A tyrosine on a loop between helices sits at the center of this site, with a proline next to it and a helical glutamate nearby. The target is a DUF4248 domain-containing protein from Bacteroidales, and the binder is a 125-residue nanobody, numbered sequentially along its chain.

Target sequence: MEKQTDFRIRCYGRTELAQLYNPCLTPKAAYRKLIGWIDHYPGLAVRLAELGKLPGSRSYTPAQVREIVEALGEP

Starting nanobody: QVQLVESGGGSVQAGGSLRLSCAASGRTFSTYSMAWFRQAPGKERENVAVINWSGSRTYYAESVKGRFTISRDNAKNTVYLQMNSLKPEDTAVYYCAAVEPGAKGPGNPEIFGYWGQGTQVTVSS

Predicted structure:
Amino acid sequence: MEKQTDFRIRCYGRTELAQLYNPCLTPKAAYRKLIGWIDHYPGLAVRLAELGKLPGSRSYTPAQVREIVEALGEP
Amino acid sequence: QVQLVESGGGSVQAGGSLRLSCAASGRTFSTYSMAWFRQAPGKERENVAVINWSGSRTYYAESVKGRFTISRDNAKNTVYLQMNSLKPEDTAVYYCAAVEPGAKGPGNPEIFGYWGQGTQVTVSS
């Protein structure tokens, strides 16, 4: 039985992080879900933009990952 | 499962204060961001405030900014809403909700996967 590794705050690719939240989904489907959750949490997308998130960027910085995890919970 | 129970509602005159509490039972409550919503008769439910799981980030609806404060005590698995300078238009049933991404329900505020049954707040002039 494979045990899950502990989650760490670091830089993640956008599909990499998304698949931690939804490991049984394709990269595209997992990312679509993660974006939907971010957009529905009040203020989170704006906060990520304040932390330097650019439209279309393919990764999250450690600061952005921290905000996501603080809002949505650890994967 | 997580069960959420609100308390602290009641009747108060305009200008008064109330403090709502939302106690959770079940596992992993301290990992959930929490929100307060309210629904007045004949109106749609609206978000009032949100707090992330550590308590480091909050969001407030414009109609309550400066009057309401959301806070949490993770050791007690409880989230609070301090409501000051209450107005008759704050009259509503107040609901506590927990964020759980992946909860059932497409499209809408499905990030809120658990809801309490509500507590009535009535503000008279």
């Amino acid at each position: 039985m494979e045990k899950q590794t502990d989650f760490r705050i670091r830089c993640y690719g956008r599909t990499e992080l998304a698949q931690l939240y939804n490991p049984c989904l394709t990269p595209k489907a997992a990312y679509r879900k993660l974006i939907g959750w971010i957009d529905h949490y009040p203020g989170l997308a704006v906060r990520l933009a304040e932390l330097g998130k650019l439209p279309g960027s393919r990764s999250y910085t450690p600061a952005q990952v921290r905000e996501i995890v603080e809002a949505l919970g650890e994967p | 499962q997580v069960q959420l129970v609100e308390s602290g509602g009641g009747s108060v005159q305009a200008g008064g204060s109330l403090r709502l509490s939302c106690a959770a039972s079940g596992r992993t409550f301290s990992t959930y961001s929490m929100a307060w919503f309210r629904q007045a008769p004949g109106k749609e439910r609206e978000n009032v405030a949100v707090i992330n799981w550590s308590g480091s980030r909050t969001y407030y609806a414009e109609s309550v900014k400066g009057r309401f404060t959301i806070s949490r005590d993770n050791a007690k698995n409880t989230v609070y809403l301090q409501m000051n300078s209450l107005k008759p238009e704050d009259t509503a049933v107040y609901y506590c909700a927990a964020v759980e991404p992946g909860a059932k329900g497409p499209g809408n505020p499905e990030i809120f996967g658990y809801w309490g049954q509500g507590t009535q707040v009535t503000v008279s002039s």

That tyrosine, the target's Tyr41, meets the binder's Ser33 in CDR1, Val50 in CDR2, and Val99 and Ile111 in CDR3. Much of CDR2 gathers around the target's Glu70, while CDR3 reaches the target's Trp37, His40 and Leu72.

All structures and binding effects here are computed, and none has been tested experimentally. Each mutant is made from the best binder so far, the current lead, and compared with it.

## Glutamate at 50

The predicted effect of V50E is that binding gets much weaker. The binder's Val50 rests against the target's Tyr41 and Pro42, and with glutamate there, no reliable complex emerges. Burying a charge against those rings probably costs too much.

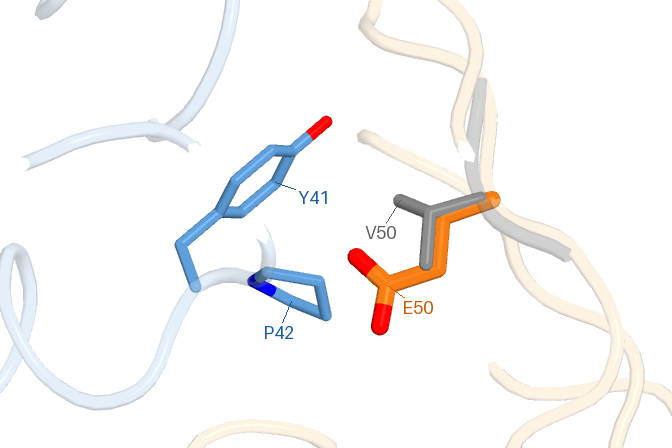
V50E overlaid on the earlier pose near Tyr41 and Pro42, with the old side chain gray, the new one orange and target residues blue. In every panel, a dashed line is a polar contact in that particular model; a bond that most other predictions lack is treated as absent in the text.

## Proline at 59, methionine at 107

The Y59P+G107M mutant is expected to bind far less strongly, and its placement is uncertain. In CDR2, Tyr59 loses the ring that lay against the target's Pro42. Gly107 in CDR3 had no lasting target contact, but glycine's flexibility may help shape that loop. Either mutation could be responsible.

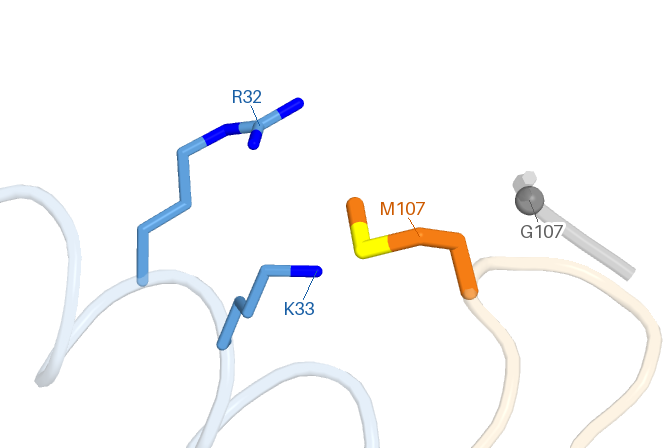
G107M overlaid on the earlier pose, with target Arg32 and Lys33.

## Tyrosines at 33 and 54

Predicted binding after S33Y+S54Y is far worse than that of the current lead, with no dependable pose. Ser33 touched the target's Tyr41 and hydrogen-bonded to the backbone of its Glu70 and Ala71, while Ser54 in CDR2 hydrogen-bonded to Glu70. One or both rings may be too bulky for these close polar contacts.

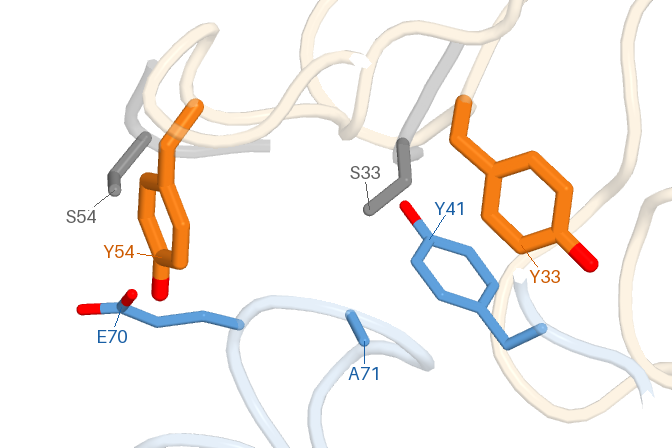
S33Y+S54Y with target Tyr41, Glu70 and Ala71.

## Arginine at 50

I'd call V50R a heavy loser for predicted binding. Like glutamate, arginine leaves the nanobody without a convincing pose. Since both charges fare badly, the target's Tyr41 and Pro42 seem to want a compact, nonpolar neighbor.

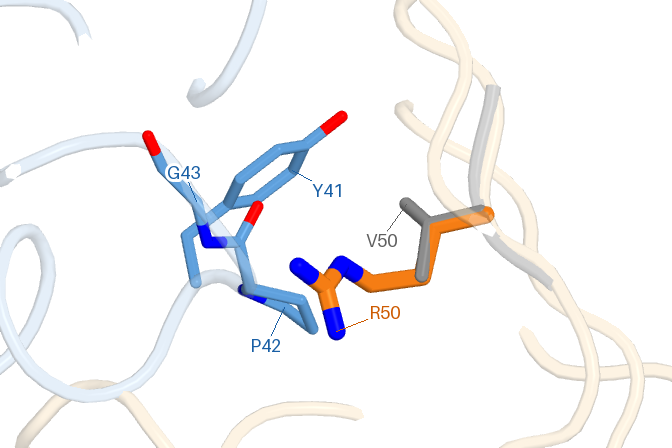
V50R overlaid on the earlier pose, with target Tyr41, Pro42 and Gly43.

## Leucine at 112

The predicted effect of F112L is much weaker binding, with no well-defined complex. Phe112 in CDR3 only grazes the target's Pro42, too little to explain the drop. Its ring may instead support the loop that presents neighboring Ile111.

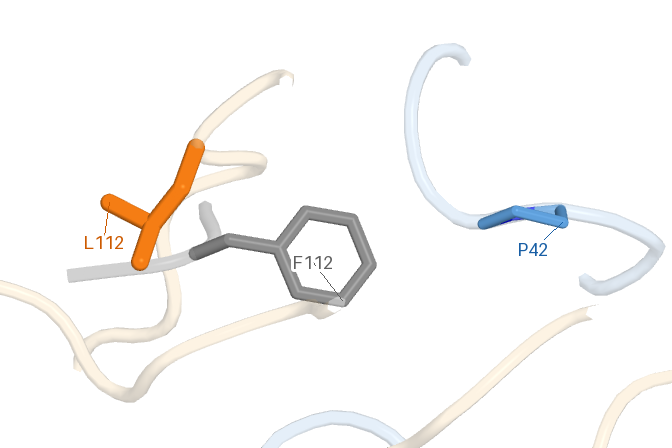
F112L beside target Pro42.

## Aspartate at 54

The S54D mutant is predicted to bind less strongly. A hydroxyl that hydrogen-bonded to the target's Glu70 becomes a negative charge that presumably repels it. The binder's Asn52 loses its packing there too. Its Trp53 gains a hydrogen bond to Glu70 but gives up those to the backbone of target Val69 and Glu70.

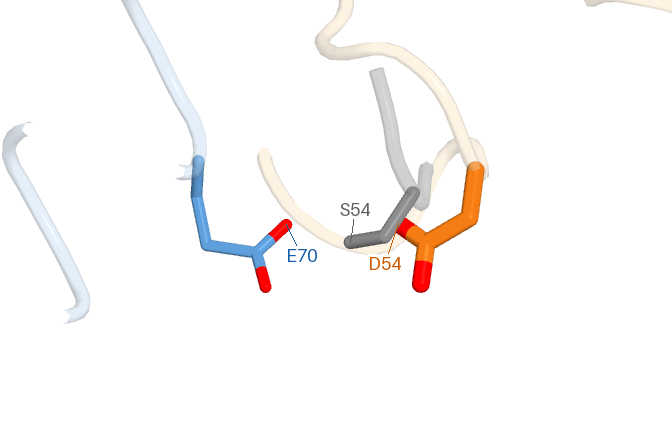
S54D beside target Glu70.

## Isoleucine at 52

Binding after N52I is predicted to be far worse than that of the current lead. Asn52 in CDR2 lay against the target's Glu70, and the mutant finds no trustworthy pose. A branched, greasy side chain is plausibly a poor substitute for an amide beside that carboxylate.

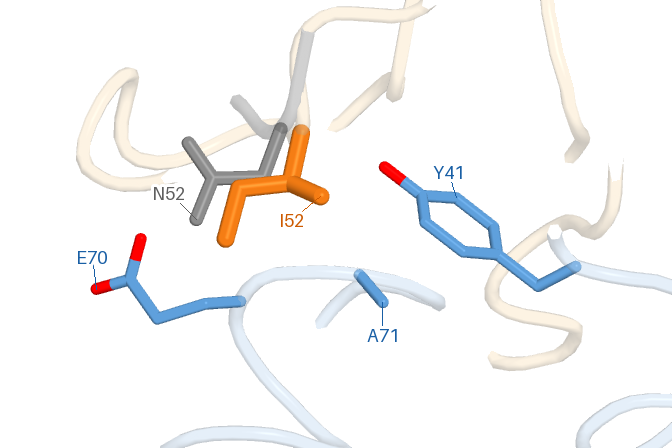
N52I overlaid on the earlier pose, with target Tyr41, Glu70 and Ala71.

## Aspartate at 56

I'd call S56D a winner for predicted binding, and it becomes the current lead. Ser56 in CDR2 hardly reached the target's Glu70, and aspartate puts a like charge near it, so the direct contact doesn't explain the gain.

The neighbors shift, though. The binder's Arg57 now lies against Glu70 and no longer has a close charge conflict with the target's Arg47, which may help. Meanwhile, the binder's Asn52 loses its packing against Glu70, and its Trp53 loses a backbone-to-backbone hydrogen bond to that residue.

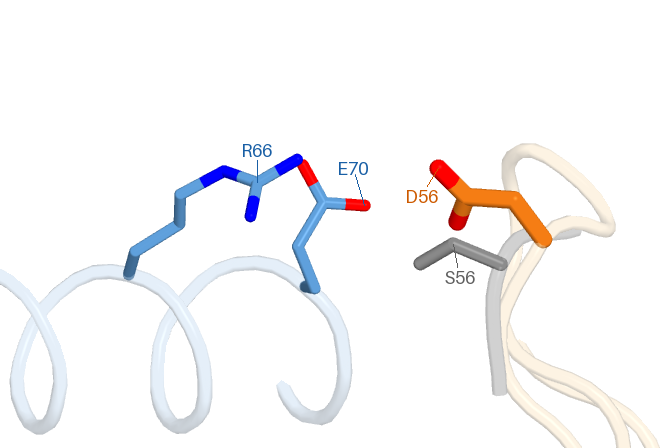
S56D with target Arg66 and Glu70.

## Aspartate at 102

The expected effect of G102D is that binding weakens sharply, and the model cannot settle on a pose. Gly102 in CDR3 just brushes the target's Trp37. Aspartate may crowd that ring or resist a backbone turn that glycine makes easily.

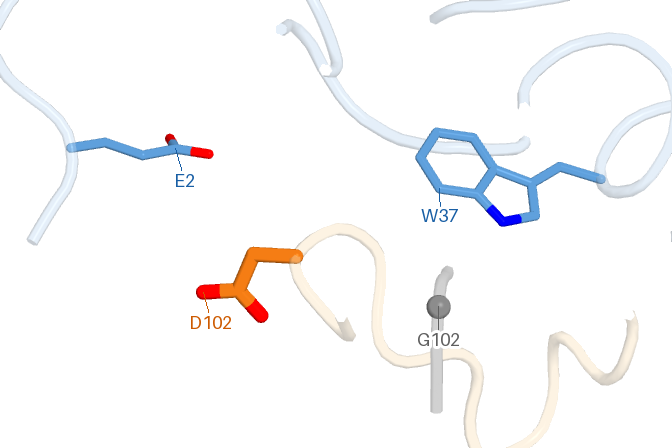
G102D overlaid on the earlier pose, with target Glu2 and Trp37.

## Proline at 108

The N108P mutant is expected to bind less strongly. Neither side chain makes a consistent target contact, but elsewhere in CDR3, Pro101 loses its hold on the target's Trp37 and Leu72. The added proline seems to act at a distance by reshaping the loop.

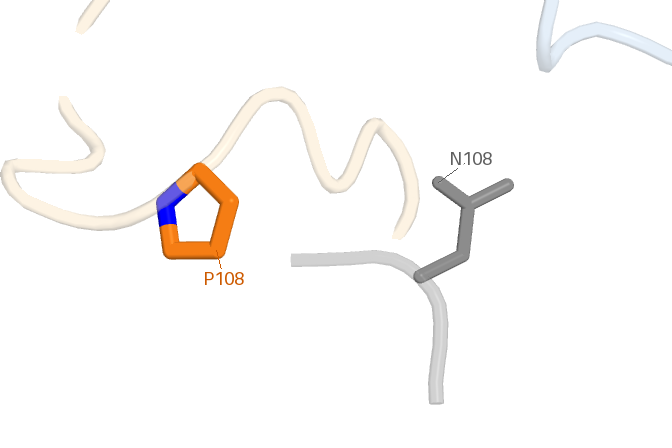
N108P with the old binder overlaid on the new pose and no target residue close enough to draw.

## Lysine at 51, valine at 57

Predicted binding after I51K+R57V is far worse than that of the current lead, and no credible pose remains. Valine cannot reproduce Arg57's salt bridge to the target's Glu67. Ile51 in CDR2 only skims the target's Tyr41, but lysine there could disturb the nanobody's own packing. The two effects can't be separated.

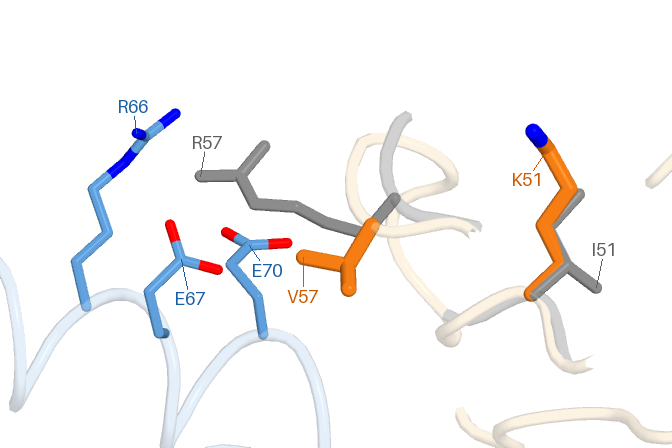
I51K+R57V overlaid on the earlier pose, with target Arg66, Glu67 and Glu70.

## Aspartate at 33, threonine at 51

I'd call S33D+I51T a major loser for predicted binding, with the docking left unresolved. In the current lead, Ser33 touches the target's Tyr41 and hydrogen-bonds to its Ala71 backbone. Aspartate lacks serine's donor hydroxyl, a plausible problem, though making position 51 polar may also contribute.

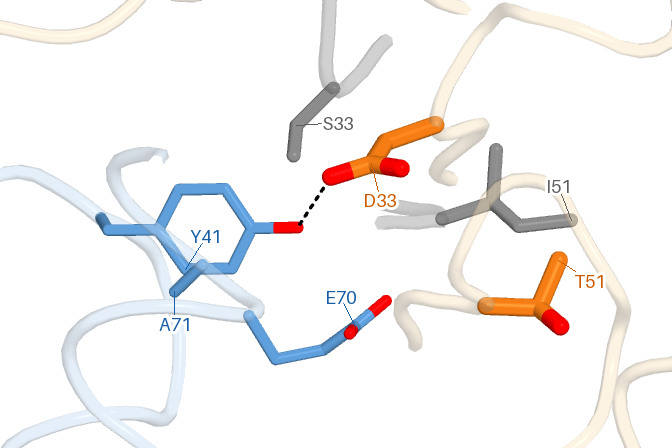
S33D+I51T with target Tyr41, Glu70 and Ala71.

## Leucine at 111

The computed effect of I111L is that binding gets neither stronger nor weaker. Leucine nestles against the target's Trp37, His40 and Tyr41 just as isoleucine does, suggesting that this aromatic patch accepts either shape. The current lead keeps Ile111.

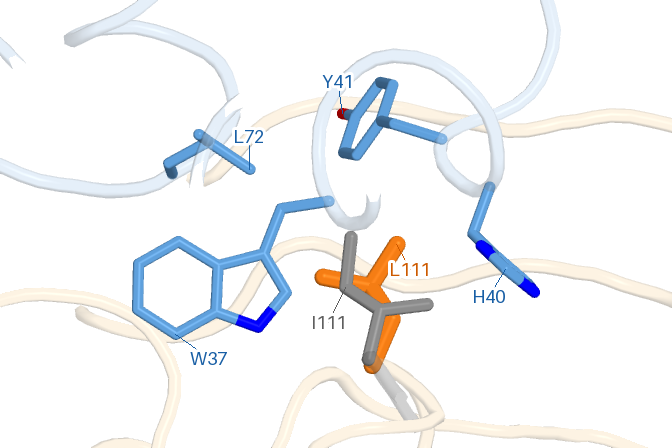
I111L with target Trp37, His40, Tyr41 and Leu72.

## Glutamine at 57, aspartate at 59

The R57Q+Y59D mutant is predicted to bind less strongly. Gln57 gives up the salt bridge to the target's Glu67 and makes only glancing contact with it and target Arg47. Asp59 still meets the target's Pro42 but misses Gly43, which tyrosine reached.

The binder's Ser33 gains a hydrogen bond to target Tyr41, and its Trp53 trades bonds to the backbone of target Val69 and Glu70 for a backbone-to-backbone one with Glu70. Neither mutation can be blamed alone.

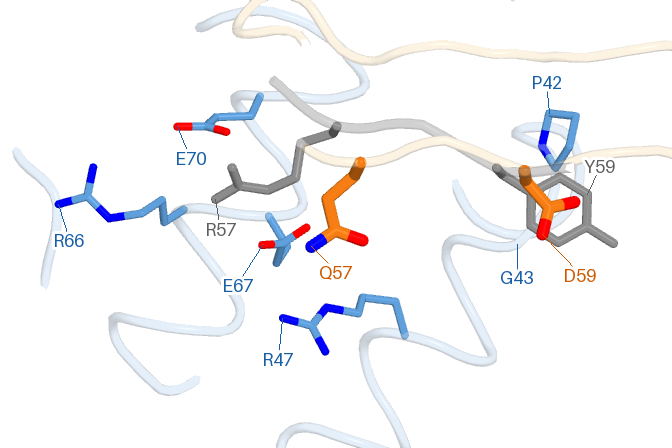
R57Q+Y59D with target Pro42, Gly43, Arg47, Arg66, Glu67 and Glu70.

## Valine at 51, threonine at 56

Modeled binding after I51V+D56T is on par with that of the current lead, which stays in place. Val51 remains at the fringe of the target's Tyr41, and Thr56 removes the like charge near its Glu70. The binder's Asn52 packs against Glu70 again, while its Arg57 swings back toward the target's Arg47. These changes may offset each other, and a negative charge at 56 doesn't appear essential.

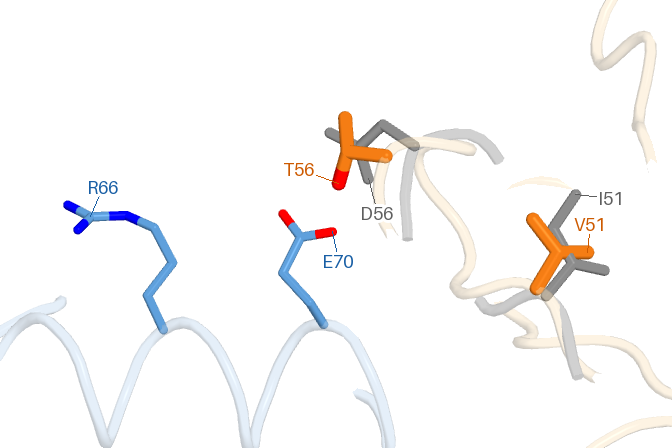
I51V+D56T with target Arg66 and Glu70.

## Threonine at 99

I'd call V99T a big loser for predicted binding. Swapping a methyl for a hydroxyl ends this residue's steady contact with the target's Tyr41. The binder's Ser33 gains a hydrogen bond to that tyrosine, but its Pro101 leaves target Trp37 and its Trp53 loses bonds to the backbone of target Val69 and Glu70. With size nearly unchanged, polarity is the likely culprit.

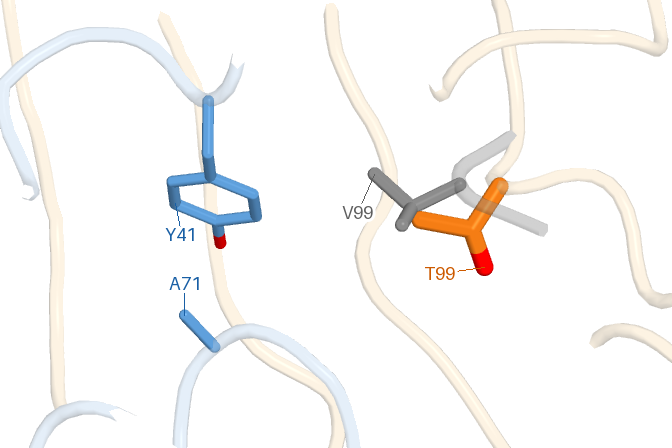
V99T with target Tyr41 and Ala71.

## Proline at 54, glutamate at 57

The predicted effect of S54P+R57E is that binding gets stronger, and this mutant becomes the current lead, keeping Asp56. Pro54 replaces a hydrogen bond to the target's Glu70 with packing. Glu57 forms a salt bridge with the target's Arg47, at the price of sitting near Glu67, arginine's former partner.

The binder's Trp53 regains its backbone-to-backbone hydrogen bond with Glu70, while its Asn52 loses a hydrogen bond to that residue. A stiffer loop, the new charge pairing or both could account for the gain.

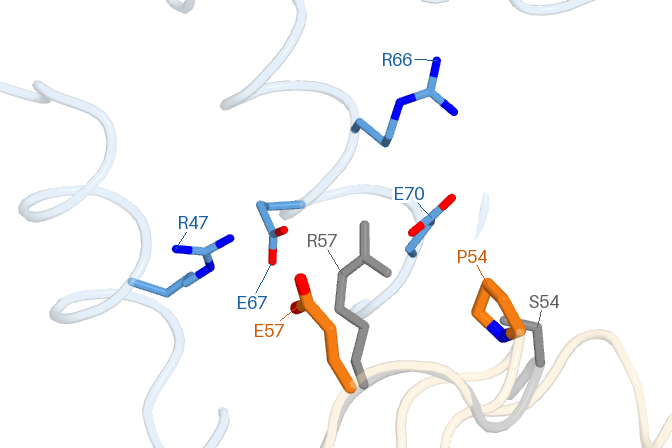
S54P+R57E with target Arg47, Arg66, Glu67 and Glu70.

## Glutamate at 33

The S33E mutant is expected to bind far less strongly and has no clear pose. Ser33 fits against the target's Tyr41 while hydrogen-bonding to the backbone of its Glu70 and Ala71. Glutamate is longer, charged and unable to donate such bonds. This single mutation supports the idea that the spot needs a small, neutral side chain.

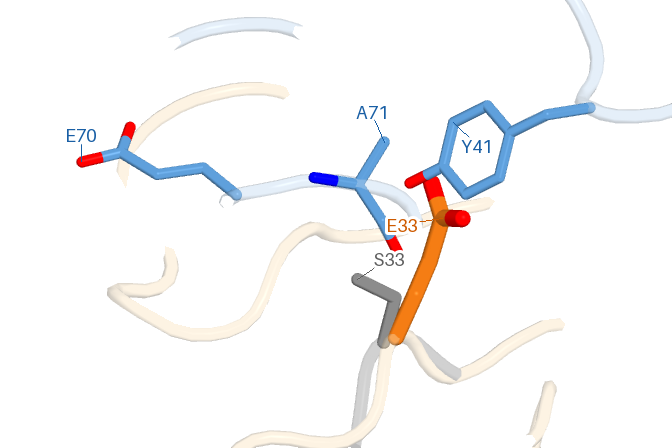
S33E overlaid on the earlier pose, with target Tyr41, Glu70 and Ala71.

## Proline at 99, isoleucine at 112

Predicted binding after V99P+F112I is far worse than that of the current lead, with no secure placement. By now Val99 contacts the target's Tyr41 and Leu72, and Phe112 rests against its Pro42. Proline may distort the base of CDR3, and isoleucine removes an aromatic ring. Both positions have also fared badly when mutated alone.

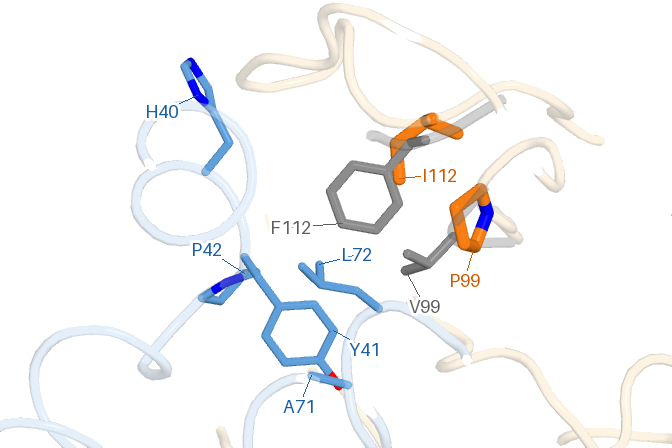
V99P+F112I overlaid on the earlier pose, with target His40, Tyr41, Pro42, Ala71 and Leu72.

## What this target wants

The best design overall carries S54P+S56D+R57E, all in CDR2. It is predicted to bind far better than the starting nanobody, with a confidently modeled interface.

Final nanobody: QVQLVESGGGSVQAGGSLRLSCAASGRTFSTYSMAWFRQAPGKERENVAVINWPGDETYYAESVKGRFTISRDNAKNTVYLQMNSLKPEDTAVYYCAAVEPGAKGPGNPEIFGYWGQGTQVTVSS

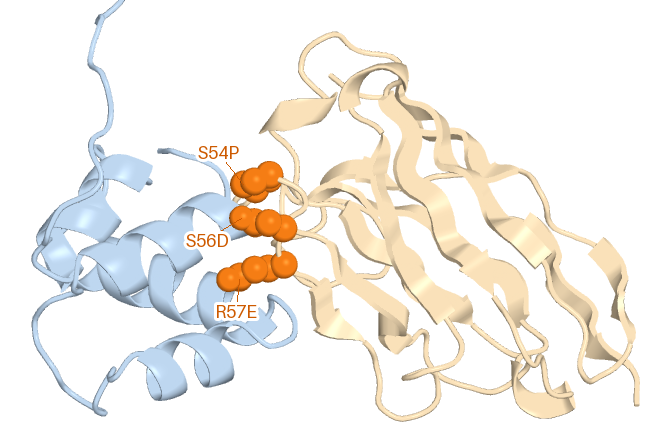
The final complex, with the target pale blue, the binder pale orange and side chains that differ from the start as orange spheres.

The predictions favor a nonpolar cradle for the target's Tyr41 and Pro42, built from the binder's Val50, Val99 and Phe112, with Tyr59 alongside. Isoleucine or leucine at 111 suits the target's Trp37 and His40, and the binder's Pro101 covers target Trp37 and Leu72. Binder position 33 does best as a small serine that can hydrogen-bond to the target backbone.

Around the target's Glu70, the models favor keeping the binder's Asn52 and the backbone hydrogen bonds made by its Trp53. The gains lie just beyond: aspartate at 56, where threonine does about as well alongside I51V, and proline at 54 together with a glutamate at 57 that pairs with the target's Arg47.

The predictions argue against charge at binder positions 33 and 50, aspartate at 54, isoleucine at 52, a hydroxyl at 99 and losing the ring at 112. They also favor leaving Gly102 and Asn108 alone, since even residues with little or no target contact may hold CDR3 in shape.